Substitutions in a nanobody designed against a nuclease domain-containing protein

The target was a nuclease domain-containing protein from Alphaproteobacteria.

Target sequence, possibly a single domain: MNAFFKTPMFVSKKLRDFAKGQDCQMRSEWCNGNSETTVLCHSRRRTGTGMAQKPHDFWGYHGCSSCHAHEDKIEDRELFDAVRRTQWAVYQHFGTLTP

Starting nanobody, numbered sequentially along the chain: QVQLQESGGGLVQAGGSLRLSCAASGNTSDIYVMGWYRQAPGKEREFVAGIAKRGVTNYADSVKGRFTISRDNAKNTVYLQMNSLKPEDTAVYYCAVMARDPSVYSDDYRYWGQGTQVTVSS

Backbone model:
Amino acid sequence: MNAFFKTPMFVSKKLRDFAKGQDCQMRSEWCNGNSETTVLCHSRRRTGTGMAQKPHDFWGYHGCSSCHAHEDKIEDRELFDAVRRTQWAVYQHFGTLTP
Amino acid sequence: QVQLQESGGGLVQAGGSLRLSCAASGNTSDIYVMGWYRQAPGKEREFVAGIAKRGVTNYADSVKGRFTISRDNAKNTVYLQMNSLKPEDTAVYYCAVMARDPSVYSDDYRYWGQGTQVTVSS
Repeated sequence: MNAFFKTPMFVSKKLRDFAKGQDCQMRSEWCNGNSETTVLCHSRRRTGTGMAQKPHDFWGYHGCSSCHAHEDKIEDRELFDAVRRTQWAVYQHFGTLTP
Repeated sequence: QVQLQESGGGLVQAGGSLRLSCAASGNTSDIYVMGWYRQAPGKEREFVAGIAKRGVTNYADSVKGRFTISRDNAKNTVYLQMNSLKPEDTAVYYCAVMARDPSVYSDDYRYWGQGTQVTVSS
């Protein structure tokens, strides 16, 4: 295949669509409890991506609008837990990750 | 274990107001969101309003401007002030809380109240 100077981003419509309507996995003190606002959120913190590049979708987390808006107040441990919980929900739903 | 006690439902004429209350008891330290859902006959349960521990609120579009959610963290109690009620607001209203369960992958503990009937006559 093509030799590129950077790793291609993993982008998955399935993962983004699945996030809609799911419970928020950040579960912060700002969580609004409205699963209708949940989207696949991306954080640049320690996800292996550069400044101008969004992380792979499999590093995303299911975040309600309020948790996403307050992500700057979330500790790294809490972000890791959100990603971990999200990956488990994804695995339970799909069994595998595919684009 | 969390127990929820709802109150405040009833019959009211269109344009009227009601205030719902829900007190949480038991192991309440892990509760991070409290809120209200409703279910009309033959319909799925829908989100009405939620309030974060830090006080950030969210409302379904159908109730914005008419309903106000608030909470008293010291009493572990959530309130829903419902104004300008319409017949389409008729439903059983459920108090809901979400609490963390650090021992399980990806799951919350969700606790539901028994529901309180709100009936809005035209």

All structures and binding outcomes described here were computed, and none was measured experimentally.

1. The first candidate introduced Y32S/R110Y into the starting nanobody, which served as the baseline, the best design so far. Y32 in CDR1 lay against target R27 and C31, and R110 in CDR3 formed a salt bridge with target D23. The pair was predicted to impair binding severely, and the candidate could not be placed reliably on the target. Loss of the aromatic ring, the positive charge or both may have been responsible.

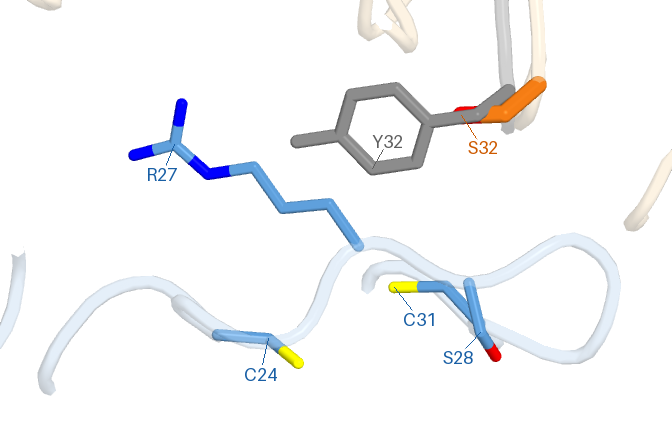
Y32S beside target C24, R27, S28 and C31, with the old side chain in gray, the new one in orange and target residues in blue. The close-ups each come from a single predicted structure, whose polar contacts are dashed; a bond that most other predictions lack is treated as absent in the text.

2. G50I/R54S altered CDR2. G50 only grazed target N32, whereas R54 contacted target E29 and W30, holding E29 through both a salt bridge and a backbone hydrogen bond. This candidate was a poorer predicted binder, with an uncertain pose. Serine cannot pair with the glutamate's charge, and isoleucine may have crowded the space left by glycine, but the two effects were not separated.

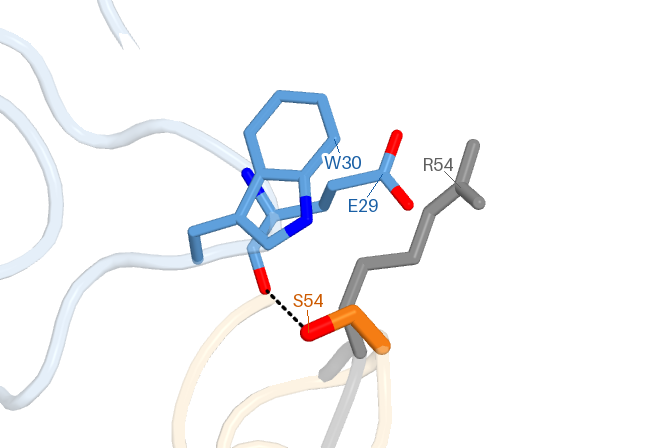
R54S with target E29 and W30.

3. K53S changed a CDR2 lysine that rested against target E29 and shared a backbone-to-backbone hydrogen bond with it. The substitution was predicted to impair binding, and no dependable pose emerged. Since serine has the same backbone groups, the lysine side chain probably mattered, through its length or its positive charge near the glutamate.

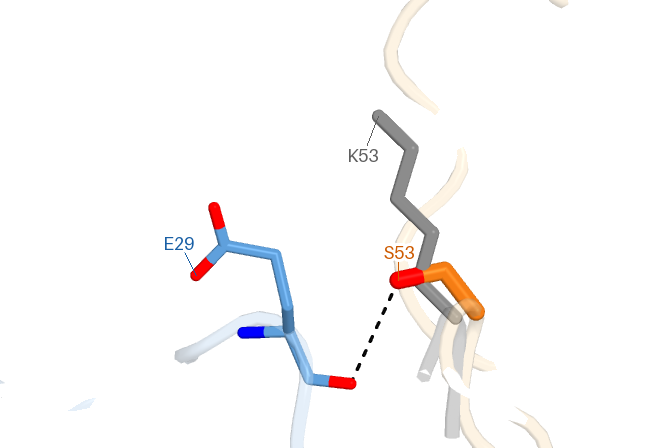
K53S with target E29.

4. In CDR3, S106M replaced a serine that made only glancing contact with target R27. The result was a poorer predicted binder whose placement was unresolved. So slight an original contact explains little, although the longer methionine may have lacked room or disturbed the loop.

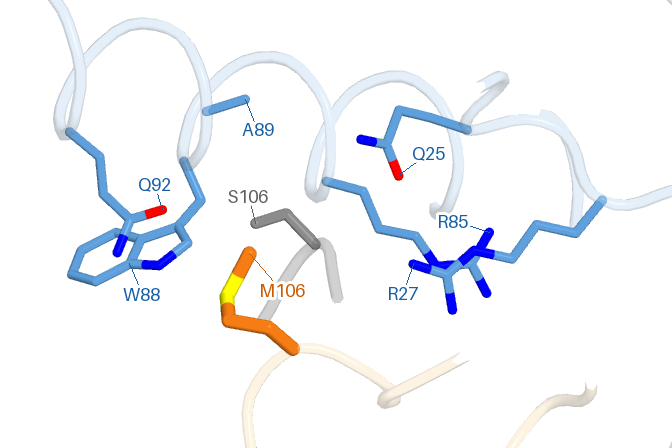
S106M among target Q25, R27, R85, W88, A89 and Q92.

5. N58Y exchanged a CDR2 asparagine that lay against target N32 and N34 and hydrogen-bonded to the latter. Tyrosine was predicted to impair binding and left the pose in doubt. Its ring was plausibly too bulky for this polar site, carrying the hydroxyl beyond the reach of the original hydrogen bond.

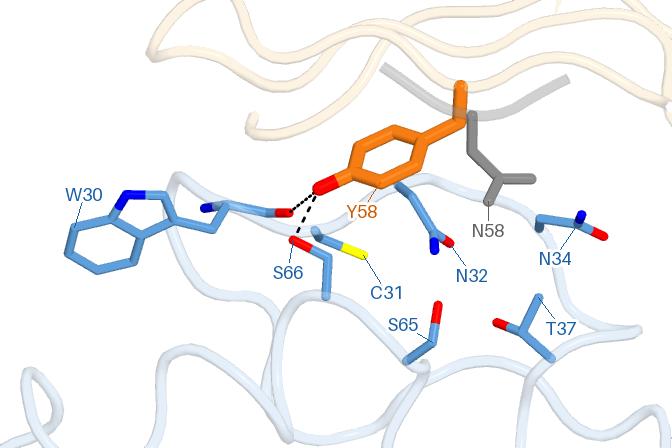
N58Y surrounded by target W30, C31, N32, N34, T37, S65 and S66.

6. M98R/D108N changed the charge of CDR3. M98 scarcely reached target D23, while D108 contacted and formed a salt bridge with target R27 but also sat near the like charge of D23. Together the substitutions were predicted to improve binding, and both entered the baseline. R98 formed a salt bridge with D23 and lay against target G33, hydrogen-bonding to its backbone, whereas N108 kept no persistent contact. Binder V33 also gained contact with target C31, and binder Y109 met and hydrogen-bonded to D23. A better charge match around D23 was a likely explanation, though neither substitution was tested alone.

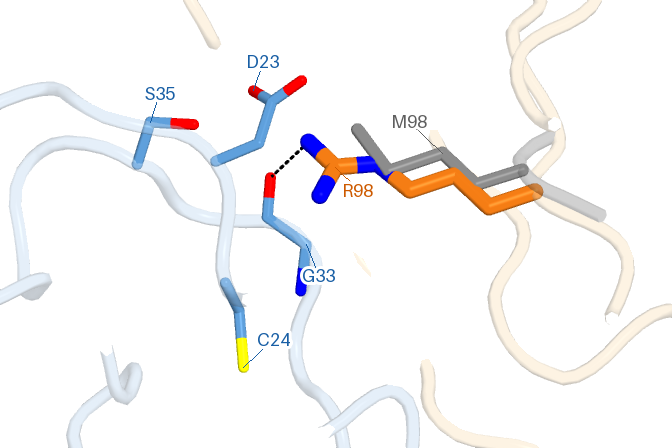
M98R with target D23, C24, G33 and S35.

7. Y32Q was made alone, at the CDR1 tyrosine that still rested on target R27 and C31. The candidate was a much poorer predicted binder and had no credible pose. This suggested that a flat aromatic surface against the arginine and cysteine was important, and that a flexible polar side chain could not replace it. Loss of the ring might therefore also have sufficed to explain candidate 1.

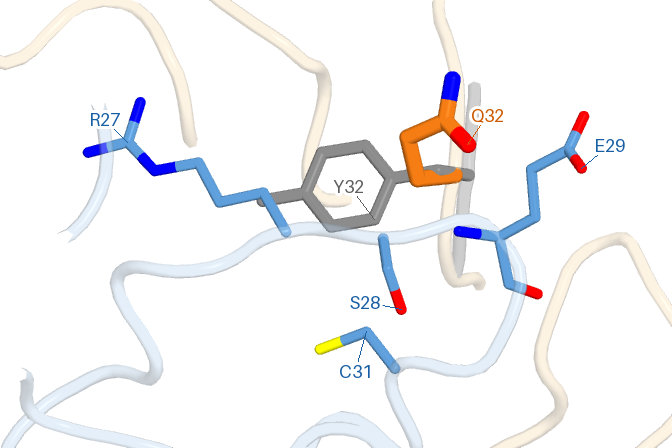
Y32Q with target R27, S28, E29 and C31.

8. Y59H/V104S combined a CDR2 position with no lasting target contact and a CDR3 valine that touched R84 in a target helix. Predicted binding was essentially unchanged, and the baseline was retained. Neither new residue engaged the target steadily. Binder Y105 took up contact with R84, perhaps compensating for the valine, while binder Y109 lost its close packing with target D23.

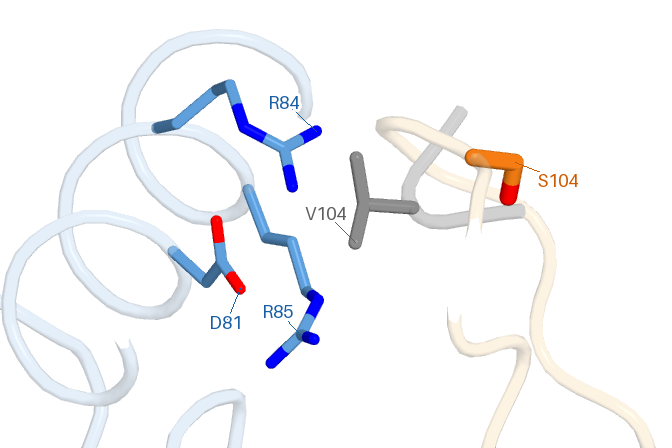
V104S with target D81, R84 and R85.

9. Y109D replaced a CDR3 tyrosine that contacted target D23 and R27 and hydrogen-bonded to D23. It made no appreciable difference to predicted binding and was not kept. D109 lay against R27 and formed a salt bridge with it, but binder R98 lost its own salt bridge to D23 and its hold on target G33. R98 instead rested against D23 and hydrogen-bonded to the backbone of target C24, close to the positive R27. The gains and losses apparently cancelled.

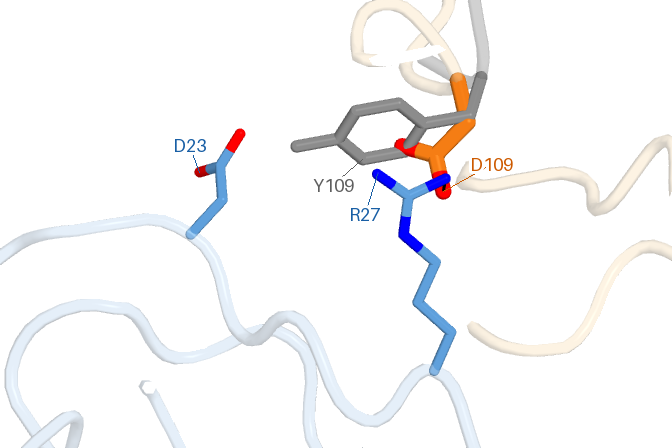
Y109D with target D23 and R27.

10. Y32F/R98Q removed the hydroxyl from the CDR1 ring lying on target R27 and C31, and the charge from the CDR3 residue that bridged to target D23 and bonded to G33. The combination was predicted to impair binding. F32 preserved the ring's contacts, whereas Q98 merely brushed G33. The lost arginine interactions were thus the more likely cause, although a role for the hydroxyl was not excluded.

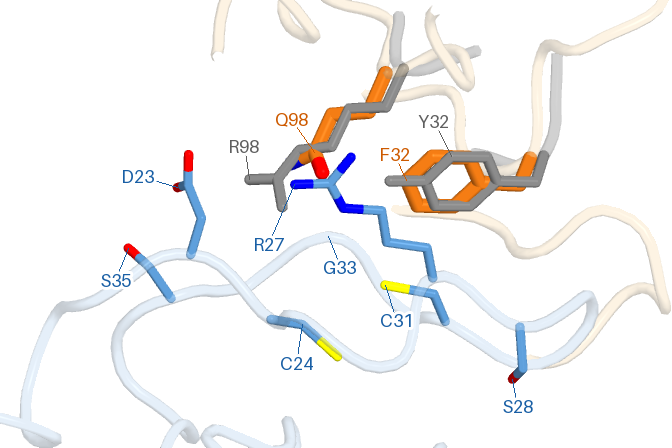
Y32F/R98Q with target D23, C24, R27, S28, C31, G33 and S35.

11. Y109W enlarged the CDR3 aromatic residue that touched target R27 and hydrogen-bonded to target D23. This gave a poorer predicted binder, in which W109 made no sustained contact. Tyrosine and aspartate had each found a polar partner here, so the larger indole may have been unable to fit in a way that did the same.

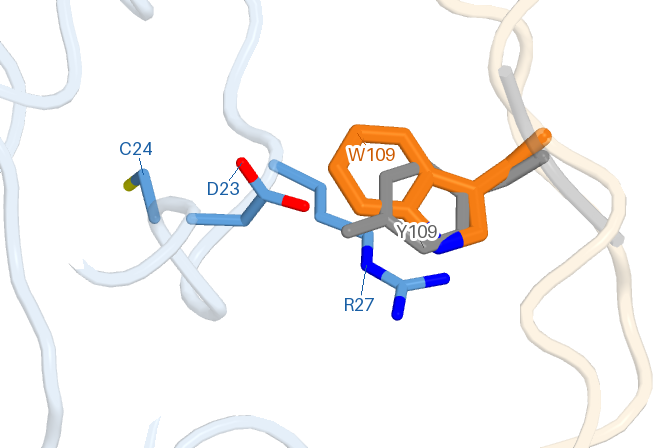
Y109W with target D23, C24 and R27.

12. V56Y/R110T changed a CDR2 valine at the fringe of target W30 and S66, together with the CDR3 arginine that lay against target D23 in a salt bridge. The candidate was predicted to impair binding greatly, and its position on the target was indeterminate. Crowding by the tyrosine and loss of the charge pair were both plausible causes.

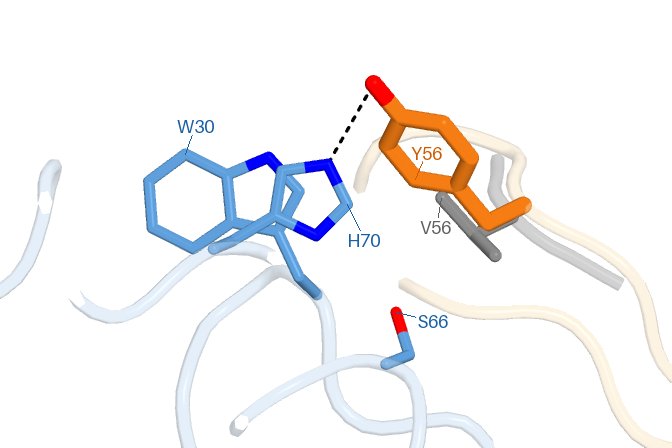
V56Y with target W30, S66 and H70.

13. R54H/R100K replaced two arginines. R54 in CDR2 touched target W30 and made its backbone hydrogen bond and salt bridge with target E29, while R100 in CDR3 paired with target E78 in this baseline. A far poorer predicted binder resulted, without a trustworthy pose. Histidine is shorter and mostly uncharged, so it probably served E29 poorly. Lysine retains the charge but lacks arginine's broad hydrogen-bonding group, and may also have contributed.

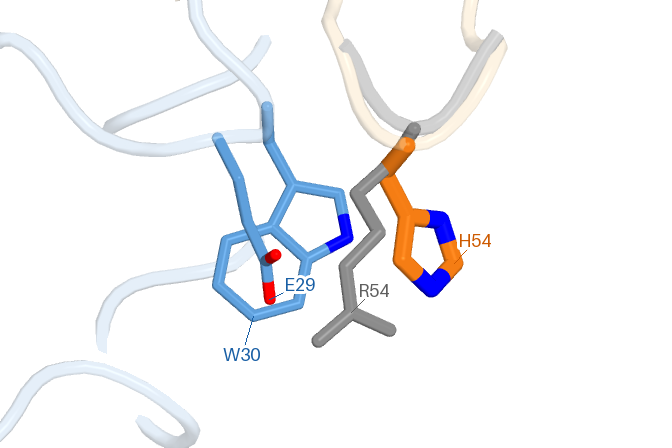
R54H with target E29 and W30.

14. R100T/R110D substituted the CDR3 arginines that formed salt bridges with target E78 and D23, respectively. Binding was predicted to be strongly impaired, and no convincing complex was obtained. Both positive charges were gone, and an aspartate at 110 would be expected to repel D23. Every candidate lacking R110 had fared much worse, but each had carried a second substitution.

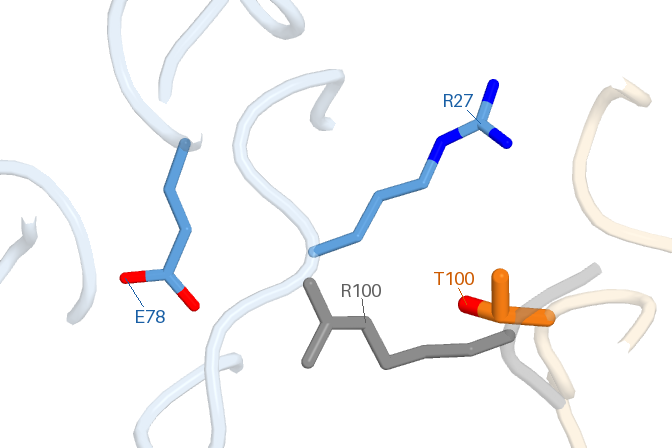
R100T with target R27 and E78.

15. T57P/N108P placed prolines in CDR2 and CDR3, at positions that had no stable contact with the target. This candidate was a better predicted binder and became the baseline. P57 remained out of contact, while P108 settled against target R27. Binder V104 gained contact with target D81 and a backbone hydrogen bond to target R85, and binder Y105 met target R84. Meanwhile, target D23 lost its salt bridge with binder R98 and its contacts with binder Y109. Proline restricts the backbone and may have favored a CDR3 shape that reached the helix, although the benefit could not be assigned to either substitution.

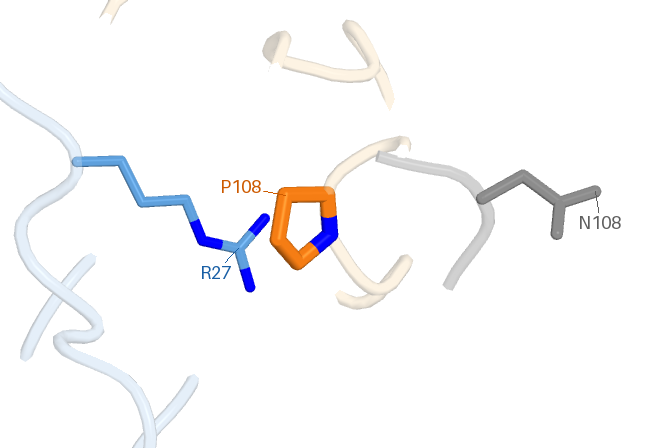
N108P with target R27, showing the earlier binder superimposed on the candidate's pose.

16. A52Y/Y105R altered a CDR2 alanine lying against target W30 and a CDR3 tyrosine lying against target R84 and W88. The pair was predicted to impair binding substantially, and the binding mode could not be established. Tyrosine may have overfilled the alanine's site, while arginine would have exchanged an aromatic contact for a positive charge beside R84.

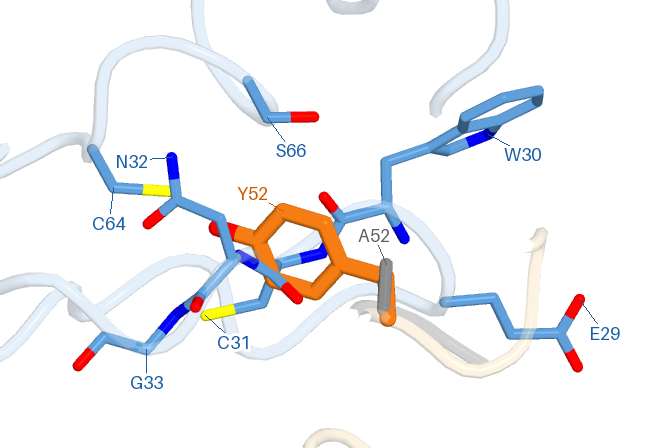
A52Y superimposed on the earlier design's pose, with target E29, W30, C31, N32, G33, C64 and S66.

17. N58S shortened the CDR2 residue that touched target N32 and N34 and hydrogen-bonded to N34. It was predicted to improve binding and was retained. S58 preserved these interactions, binder A52 gained contact with target C31, and binder R98 recovered its salt bridge with target D23. Taken with the poorer result for tyrosine, this suggested that a small polar side chain let the nanobody seat more closely while keeping the hydrogen bond.

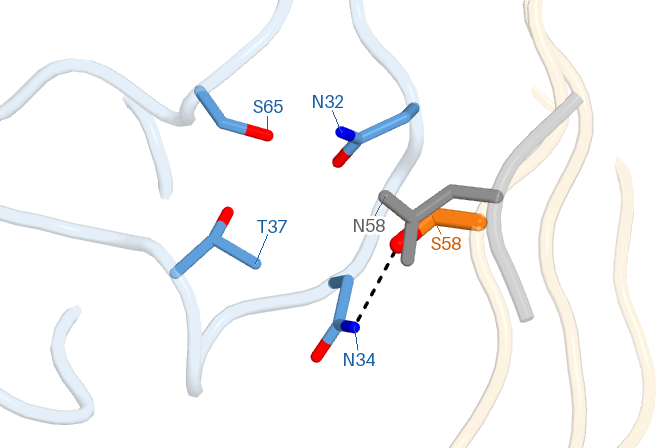
N58S with target N32, N34, T37 and S65.

Candidate 17, carrying T57P/N58S/M98R/D108P relative to the start, was the best design overall. It was a far better predicted binder than the starting nanobody, although its modelled interface was only moderately confident.

Final sequence: QVQLQESGGGLVQAGGSLRLSCAASGNTSDIYVMGWYRQAPGKEREFVAGIAKRGVPSYADSVKGRFTISRDNAKNTVYLQMNSLKPEDTAVYYCAVRARDPSVYSDPYRYWGQGTQVTVSS

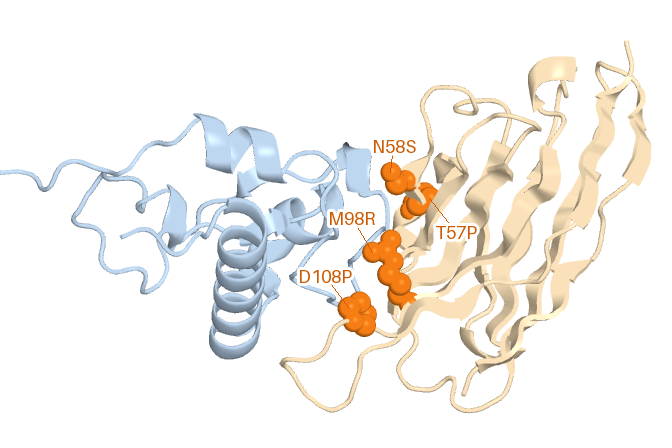
The final complex, with the target in pale blue, the binder in pale orange and side chains that differ from the start as orange spheres.

The predictions favored a binder that gripped the target's loop residues from D23 to N34. Binder Y32 supplied an aromatic face for target R27 and C31, and binder V33 and framework F47 covered target N32 to N34. Long, positive side chains suited the acidic residues, with binder K53 and R54 at target E29, and binder R98 and R110 at target D23. Small residues were favored at binder positions 52, 58 and 106, with a hydrogen-bonding group at 58 for target N34. In CDR3, R100, S106 and P108 engaged target R27, while V104 and Y105 reached the target helix at D81, R84 and R85. The evidence was most direct for positions 32, 53, 58 and 106, which were varied singly.

The predictions disfavored losing the ring at binder position 32, shortening K53 to serine, and adding bulk at 58, 106 or 109. Less certainly, because the substitutions came in pairs, they also disfavored removing the interface arginines, enlarging positions 50, 52 or 56, and placing like charges beside target D23 or R84.